Editing an antibody Fv against a STAS domain-containing protein from the TACK group

Target sequence: MSERRKVLIDVFPTGICGCGQRQSENIELFNLMREVKRDFEGKVELNIMDYGTHIDEALLRLNQILEASGKGRLIELGLGAQLFRSLIPLIAINGKIAFTTSVPSKEALYAKIREALMT

Starting Fv, numbered sequentially along each chain: VH: QVQLVQSGGGVVQPRRSLRLSCAASGFNFSVFAMHWVRQAPGKGLEWVAVIRALGKIKYYADSVKGRFTVSRDNSKNTLYLQMNSLRAEDTSVYYCAREKPFSISPNGPGSYFDTWGQGTLVTVSS VL: QPVLTQPPSASGSPGQRVTISCSGSSSNIGSSEVNWYQQLPGTAPKLLIYSNDLRASGVPDRFSGSKSGTSASLAISGLQSEDEAVYYCAAPDSSLNYAEVFGGGTKLTVL

This is the structural model for those sequences.
């Protein structure tokens, strides 16, 4: 029917707790996400985490993604903070890690999205 | 498909209690904050309550604080609103809504309610 | 009283462009992203615009949003009879732990 399963994209930005020094990476990431939204309208569902107001939701989702990717779970927020910072920015596609640590190129991201759309 | 199906409304006398339910399907309920929003007849939307994914952090509008309790059962994918000490001004259609975080900003936090239940009428009348 | 201020009504003829304003404060629109919801008669609200200017899935491009300072605007071009609805602006408010605050709603009539 008309409602094929959308590709789920979970985005874990940089710029933790309003820290300014990584704002240029977040601007680059967010501009890329705007392009994804426009170029894949109706085909993707974007979830972009907000650490200032929804950190619990972000960490719960991250643990699910880590587990599905065979990497285990964060143990606790306090002990996981360094691990969390070493992973972001992180992009997951259909619940599995696709990119970590840096903003991917548009070409690399689009290739992964197109692959997910084919399955 | 993402869906919220509500139940539990009705007519009730003042100072009595009522519990609303909102059953979720088609998404991973356990990782989303959930909200209640109400609308009095002929009036606009009023935010009522939020419960975060873990079920421990909750906030309420001043108009209902101390009388309403939001809760969730993640194993049953269900959101609840316990309404106690009901007053005539609580008469409204009550909606549950899923909050989806979406922050594309140096401008601060962003989120929105991307999915709403069908609404449940609660009438408080003697 | 609604926290965000909207005109109570608006009208236009088919094919015309209508704008609906929304005024807030530094604690909501000024520091958060603005959403718009459409409520057709007898139905639940439905997301129309989020993140100031992004359209929800299935929303035609004749709907557009913008934000400036503590104010926001929804524009509807090529007005059609099915656009007759109540439109609500909304934004998280920092004084309410980022709970959504709503405008009073604008009832759009298509003449």
């Amino acid at each position: 029917m008309s409602e094929r399963r959308k590709v789920l994209i979970d985005v874990f930005p940089t710029g933790i707790c309003g820290c300014g020094q990584r704002q240029s990476e977040n601007i680059e990431l967010f501009n890329l996400m705007r392009e994804v939204k426009r170029d894949f309208e109706g085909k993707v569902e974007l979830n972009i985490m907000d650490y200032g107001t929804h950190i619990d939701e972000a960490l719960l989702r991250l643990n699910q993604i880590l587990e599905a990717s065979g990497k285990g779970r964060l143990i606790e927020l306090g002990l996981g903070a360094q691990l969390f910072r070493s992973l972001i920015p992180l992009i997951a596609i259909n619940g599995k890690i696709a990119f970590t640590t840096s903003v991917p190129s548009k070409e690399a991201l689009y290739a992964k999205i197109r692959e997910a759309l084919m399955t | 498909q993402v869906q919220l199906v509500q139940s539990g409304g009705g007519v009730v006398q003042p100072r009595r209690s009522l519990r609303l339910s909102c059953a979720a399907s088609g998404f991973n309920f356990s990782v989303f904050a959930m909200h209640w929003v109400r609308q009095a007849p002929g009036k606009g939307l009023e935010w009522v309550a939020v419960i975060r994914a873990l079920g421990k952090i909750k906030y309420y509008a001043d108009s209902v604080k101390g009388r309403f309790t939001v809760s969730r059962d993640n194993s049953k994918n269900t959101l609840y609103l316990q309404m106690n000490s009901l007053r005539a001004e609580d008469t409204s259609v009550y909606y549950c809504a899923r909050e989806k975080p979406f922050s594309i900003s140096p401008n601060g936090p962003g989120s929105y309610f991307d999915t709403w239940g069908q609404g449940t009428l609660v009438t408080v009348s003697s | 009283q609604p926290v965000l201020t909207q005109p109570p009504s608006a009208s236009g003829s088919p094919g015309q462009r209508v704008t609906i304003s929304c005024s807030g404060s530094s604690s909501n629109i000024g520091s958060s992203e603005v959403n718009w919801y459409q409520q057709l008669p007898g139905t639940a609200p439905k997301l129309l615009i989020y993140s100031n200017d992004l359209r929800a899935s299935g929303v035609p491009d004749r709907f557009s949003g913008s934000k400036s300072g503590t104010s926001a605007s929804l524009a509807i071009s090529g007005l059609q009879s099915e656009d007759e609805a109540v439109y609500y602006c909304a934004a998280p408010d920092s004084s309410l732990n980022y709970a959504e605050v709503f405008g009073g709603g604008t009832k759009l009539t298509v003449l």

Every structure and binding outcome here is a computational prediction, and none has been measured.

The first mutant combines N to T at heavy position 28 with R to K at heavy position 98, and is predicted to weaken binding sharply. In the starting design, heavy N28 in CDR-H1 hydrogen bonds to target Q64, and heavy R98 in CDR-H3 forms a salt bridge with target E45. The mutant cannot be placed reliably on the target. Both replacements are shorter and may miss their partners, but either could be responsible. The starting design remains the baseline.

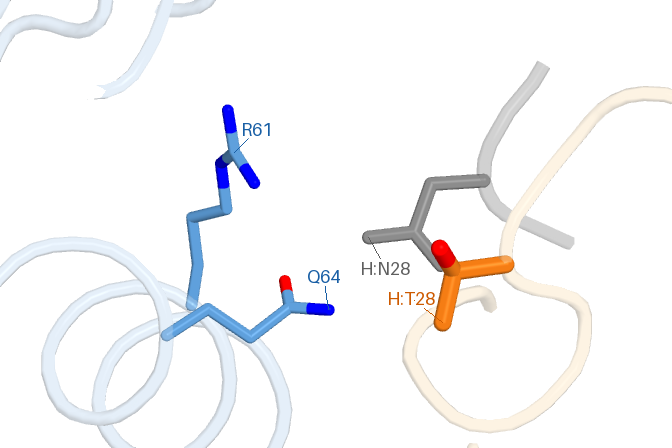
N to T at heavy position 28 near target R61 and Q64, with the old side chain gray, the new one orange and target residues blue. In every panel, a dashed line is a polar contact in that particular model; some don't hold up in repeat predictions, and the text doesn't count them.

If S to E at heavy position 30 and I to M at heavy position 104 are tested together, the models say they should come out ahead of the baseline. Heavy S30 only grazes target L60 and Q64, whereas the longer glutamate hydrogen bonds to Q64. In CDR-H3, heavy I104 rests against target F30, R34 and I48, and the flexible methionine keeps those contacts while also reaching M33. Heavy R52 loses its packing with target H54. Either edit could supply the gain, and both enter the baseline.

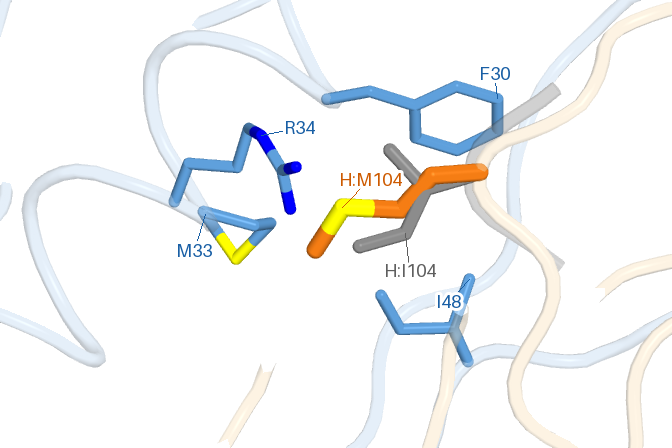
I to M at heavy position 104, with target F30, M33, R34 and I48.

For D to H at light position 53 plus S to K at light position 57, both in CDR-L2, the predicted binding verdict is worse. Light D53 has a salt bridge with target R34, while histidine makes no lasting contact. Light K57 trades the serine's hydrogen bond to target K6 for a salt bridge with E3. Light R55 also loses its backbone hydrogen bond to target K37, though light Y50 gains one to that residue. The new charge pair apparently doesn't cover the losses, and both edits are dropped.

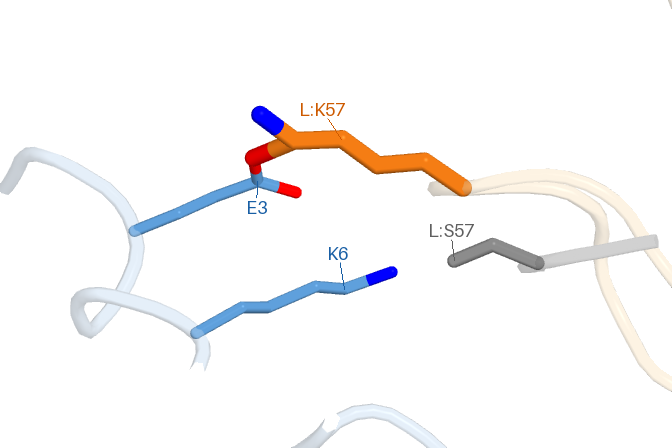
S to K at light position 57, with target E3 and K6.

If P to A at heavy position 109 were made, binding would probably improve. The proline lies against target T53, while alanine merely brushes D50, and heavy P106 picks up contact with target Q23. The lost contact doesn't explain a gain, but removing proline's backbone restraint may let CDR-H3 settle more comfortably. This edit is carried forward.

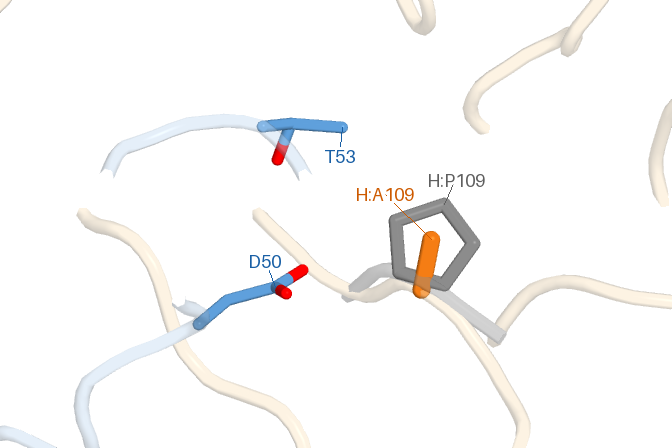
P to A at heavy position 109, with target D50 and T53.

For the mutant with V to I at heavy position 31 and M to F at heavy position 104, predicted affinity declines. Heavy I31 adds target R61 to the valine's contact with L60, and heavy F104 touches the same target residues as methionine. Elsewhere, the salt bridge between light D53 and target R34 disappears. A rigid ring beside R34 might disturb that pair, although the edits aren't tested separately. Neither is kept.

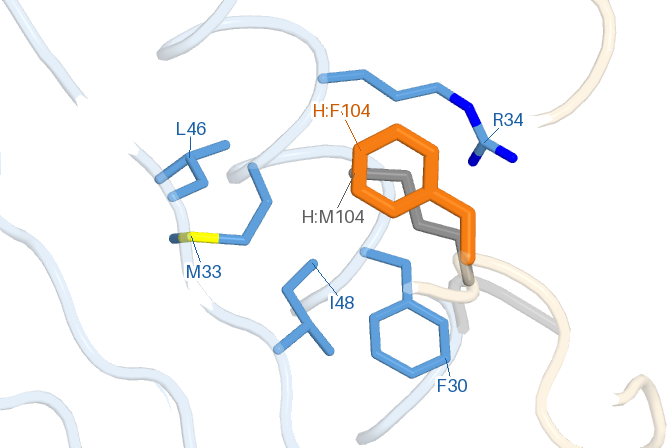
M to F at heavy position 104, with target F30, M33, R34, L46 and I48.

If R to E at heavy position 52 is engineered in, the target is expected to find the Fv a much looser partner. This CDR-H2 arginine forms a salt bridge with target E57 and hydrogen bonds to the backbone of T53. The mutant has no dependable bound structure. Glutamate would put a negative charge near target D56 and E57 and cannot donate that hydrogen bond, which likely explains the drop. The arginine stays.

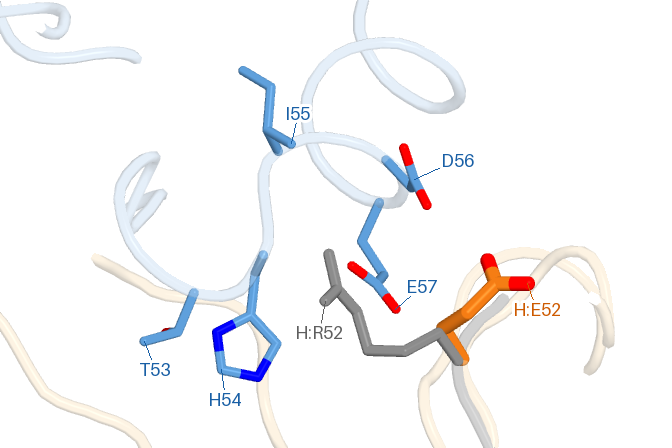
R to E at heavy position 52, overlaid on the baseline's pose, with target residues T53 through E57.

A to V at heavy position 33 weakens predicted binding. The CDR-H1 alanine only skims target E57, while valine presses against it, and heavy P101 gains a backbone hydrogen bond with target I48. More contact doesn't help here, perhaps because extra bulk crowds a glutamate that heavy R52 and A53 already engage. The baseline is unchanged.

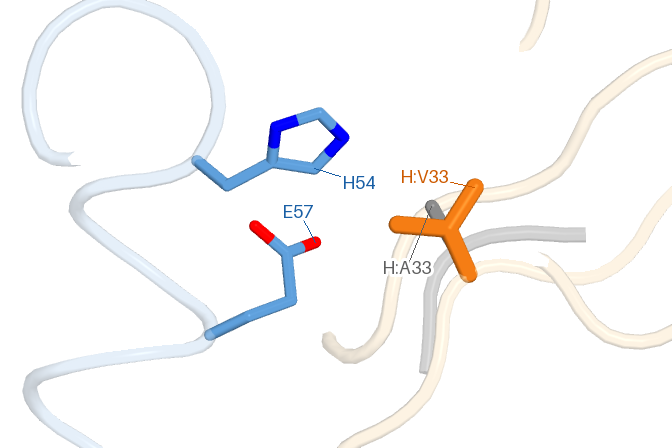
A to V at heavy position 33, with target H54 and E57.

If F to W at heavy position 102, S to G at heavy position 105 and Y to W at light position 50 are tested together, they are expected to finish behind the baseline. Heavy F102 nestles against target L46 and I48 and shares a backbone hydrogen bond with I48. Tryptophan retains only the I48 packing. Heavy position 105 grazes target F30 either way, and light framework position 50 still leans on target K37, but light R55 loses its hydrogen bond there. The bigger ring at heavy 102 may pull the loop off the target strand, though the other edits could contribute. None is kept.

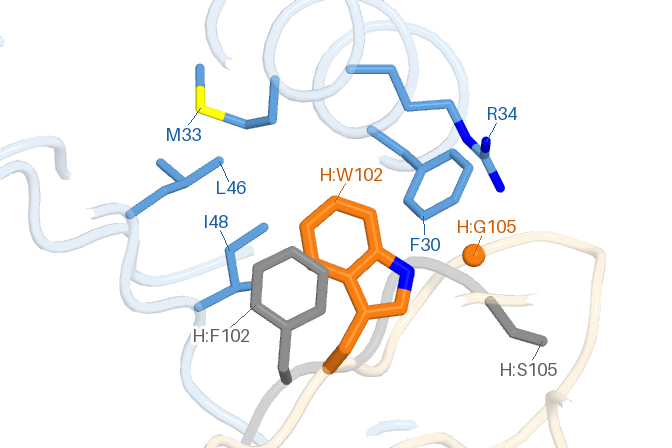
F to W at heavy position 102 and S to G at heavy position 105, with target F30, M33, R34, L46 and I48.

With N to S at heavy position 107, the predicted verdict on binding is about steady. The asparagine hydrogen bonds to target Q23, while serine has no consistent partner. Heavy P106 also leaves Q23, and heavy R52 gains a salt bridge with target D56. Either the Q23 contacts matter little or the new bridge offsets them. The baseline keeps its asparagine.

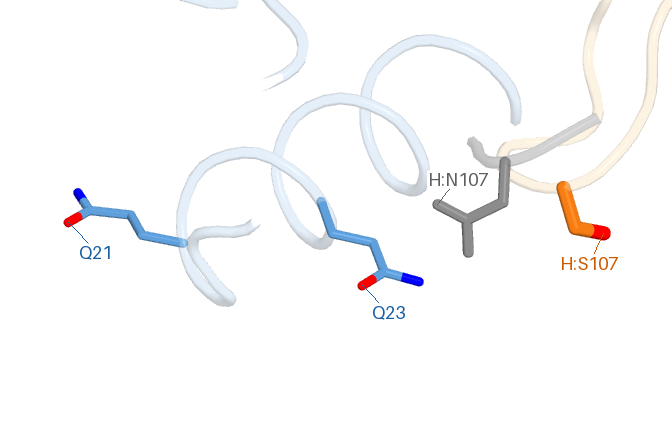
N to S at heavy position 107, with target Q21 and Q23.

If A to K at heavy position 33, A to L at heavy position 53 and Y to D at light position 50 were made together, binding would probably be badly compromised. Both alanines sit by target E57, with heavy A53 hydrogen bonding to it through the backbone, and light Y50 lies against target K37. No convincing complex emerges. The new lysine and aspartate look complementary to the nearby target charges, but crowding around E57 or loss of the tyrosine ring could outweigh that. All are discarded.

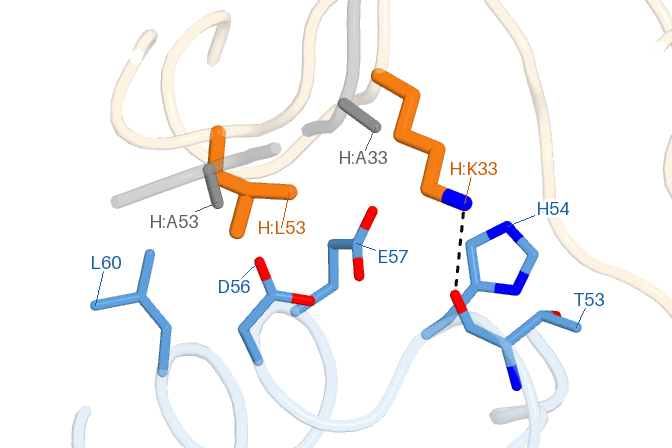
A to L at heavy position 53 and A to K at heavy position 33, with target T53, H54, D56, E57 and L60.

For the mutant with only A to K at heavy position 53, predicted affinity falls steeply. Alanine sits close against target E57, and with lysine the binding mode becomes uncertain. Even with acidic neighbours on the target, a long side chain seems not to fit where the backbone approaches so closely. The alanine stays.

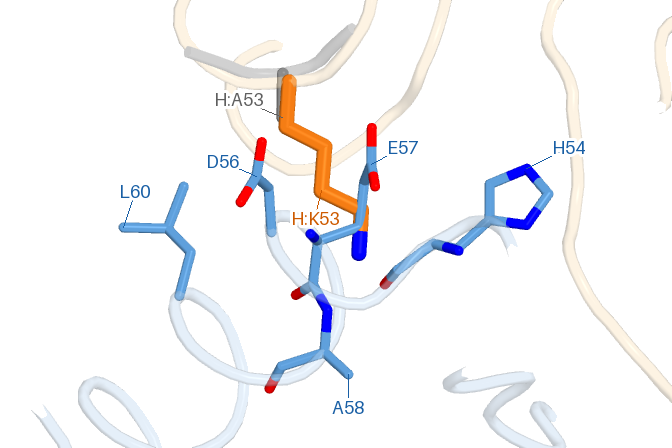
A to K at heavy position 53, overlaid on the baseline's pose, with target H54, D56, E57, A58 and L60.

With R to Y engineered in at heavy position 52, the Fv should be a far looser partner for the target, according to the models. There is no trustworthy pose from which to read new contacts. Tyrosine is large and can donate a hydrogen bond, but cannot replace the salt bridge to target E57. Together with the glutamate result, this suggests the position needs arginine's charge and reach, so the edit is dropped.

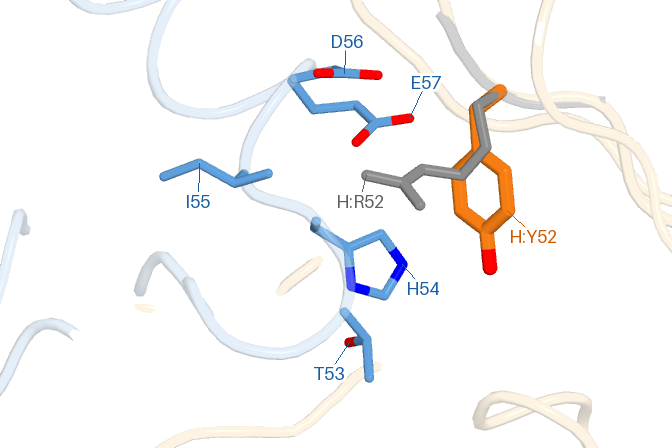
R to Y at heavy position 52, overlaid on the baseline's pose, with target residues T53 through E57.

A to N at heavy position 53 is predicted to weaken binding greatly. Asparagine preserves both the packing and the backbone hydrogen bond with target E57, and heavy E30 gains contact with target L60, so the contacts don't explain the result. Since the leucine and lysine mutants also fare poorly, limited space is a reasonable inference. The baseline stands.

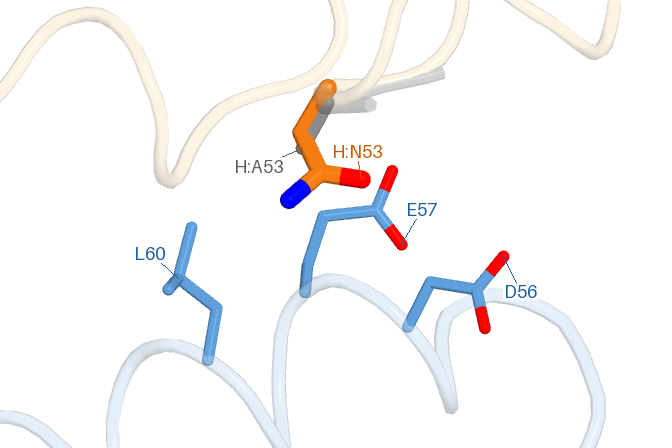
A to N at heavy position 53, with target D56, E57 and L60.

If I to K at heavy position 57 is tested, it is predicted to come out ahead of the baseline. This CDR-H2 isoleucine hardly reaches target D56, while lysine lies along it and forms a salt bridge. Heavy P101 and S103 also gain backbone hydrogen bonds with target I48, although heavy R52 and E99 lose packing with target E57 and H54, respectively. Giving the aspartate an oppositely charged partner is the likely benefit, and this mutant becomes the baseline.

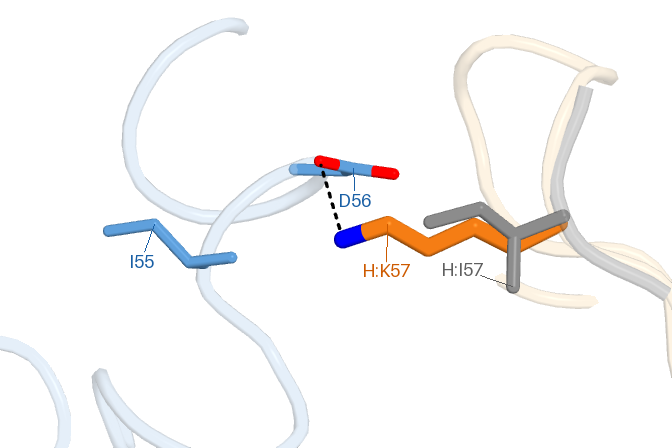
I to K at heavy position 57, with target I55 and D56.

For F to Y at heavy position 32, S to G at heavy position 111 and P to L at light position 92 together, the computed binding verdict is an improvement. Heavy F32 only brushes target N47 and E57, while tyrosine, with its added hydroxyl, hydrogen bonds to N47. Heavy position 111 stays at the fringe of target H54, but neighbouring G110 gains a backbone hydrogen bond to it, possibly through added flexibility. Light L92 just reaches target T53, where proline had no stable contact. The credit can't be divided, and all three edits are carried forward.

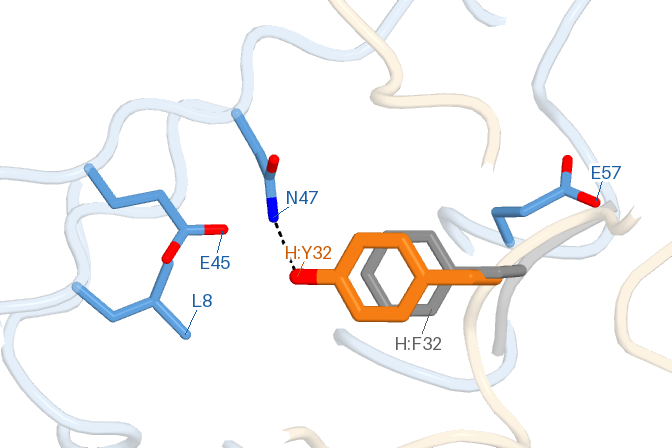
F to Y at heavy position 32, with target L8, E45, N47 and E57.

If G to A at heavy position 26, P to A at heavy position 101 and N to Y at heavy position 107 were made, binding would probably suffer severely. Heavy position 26 has no persistent target contact either way. Heavy P101 fits against target N47, M49 and H54 and pairs backbones with I48, but alanine keeps only H54. Heavy Y107 engages target Q23, which the asparagine no longer holds, while heavy Y32 loses its hydrogen bond to target N47. Weaker pairing with the strand is a plausible cause, though not an isolated one. The edits are dropped.

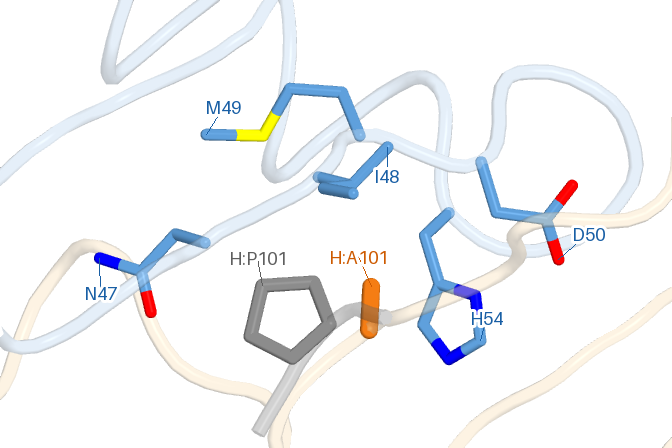
P to A at heavy position 101, with target N47, I48, M49, D50 and H54.

For the mutant with P to K at heavy position 101, D to V at light position 53 and L to F at light position 54, predicted affinity declines steeply. Heavy K101 gives up the proline's contacts for a salt bridge with target D50, and heavy Y32 and K100 both lose hydrogen bonds to target N47. Light V53 cannot keep the salt bridge to target R34, while light F54 makes closer contact with target K37. Proline may hold CDR-H3 in shape against the strand, but the lost R34 pairing could matter too. The baseline is retained.

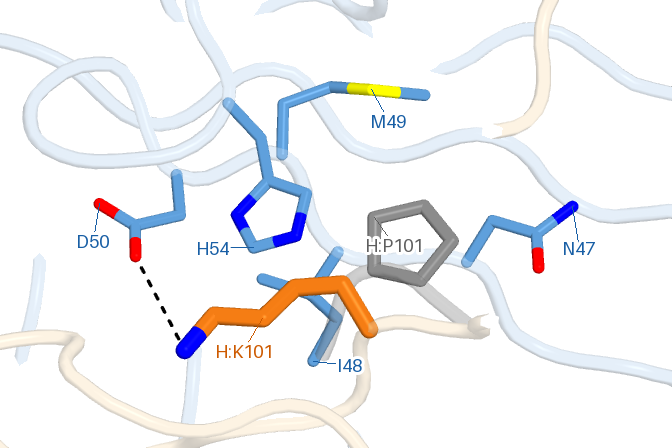
P to K at heavy position 101, with target N47, I48, M49, D50 and H54.

The best design overall carries S to E at 30, F to Y at 32, I to K at 57, I to M at 104, P to A at 109 and S to G at 111 in the heavy chain, plus P to L at 92 in the light chain. It is predicted to bind far better than the starting Fv, with a confidently modelled interface.

Final sequence: VH: QVQLVQSGGGVVQPRRSLRLSCAASGFNFEVYAMHWVRQAPGKGLEWVAVIRALGKKKYYADSVKGRFTVSRDNSKNTLYLQMNSLRAEDTSVYYCAREKPFSMSPNGAGGYFDTWGQGTLVTVSS VL: QPVLTQPPSASGSPGQRVTISCSGSSSNIGSSEVNWYQQLPGTAPKLLIYSNDLRASGVPDRFSGSKSGTSASLAISGLQSEDEAVYYCAALDSSLNYAEVFGGGTKLTVL

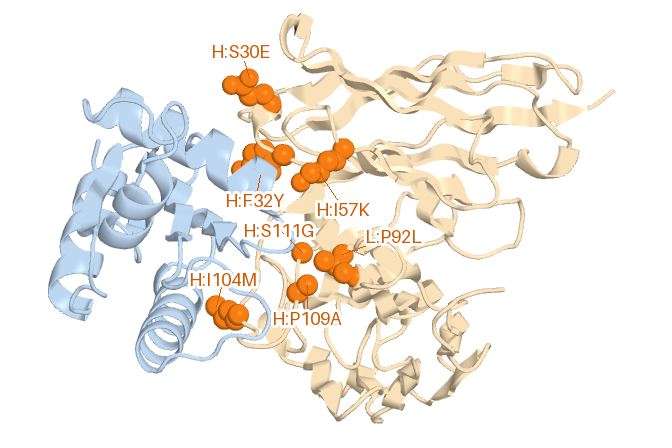
The whole final complex, with the target pale blue, the Fv pale orange and side chains that differ from the start as orange spheres.

Against this target, the predictions favor positive partners for helix residues D56 and E57, supplied by heavy K57 and R52, with small alanines at heavy 33 and 53. Further along that helix, the preferred design has heavy V31 and L54 against target L60, and polar heavy N28 and E30 at target Q64.

Along the target strand from E45 to I48, the models favor basic heavy R98 and K100 for E45, hydrogen bonds from heavy Y32 and K100 to N47, and backbone pairing of heavy P101, F102 and S103 with I48. The target patch around F30, M33 and I48 appears to suit a flexible hydrophobe such as heavy M104, with acidic light D53 for target R34 and aromatic light Y50 for target K37. Some of these preferences rest on combined edits and are less certain.

The predictions argue most clearly against replacing heavy R52 or enlarging heavy A53 or A33. More tentatively, they discourage removing heavy P101 or light D53, or putting larger rings at heavy 102 and 104. Added contacts tend not to pay when they crowd target E57 or cost the pairing with the target strand.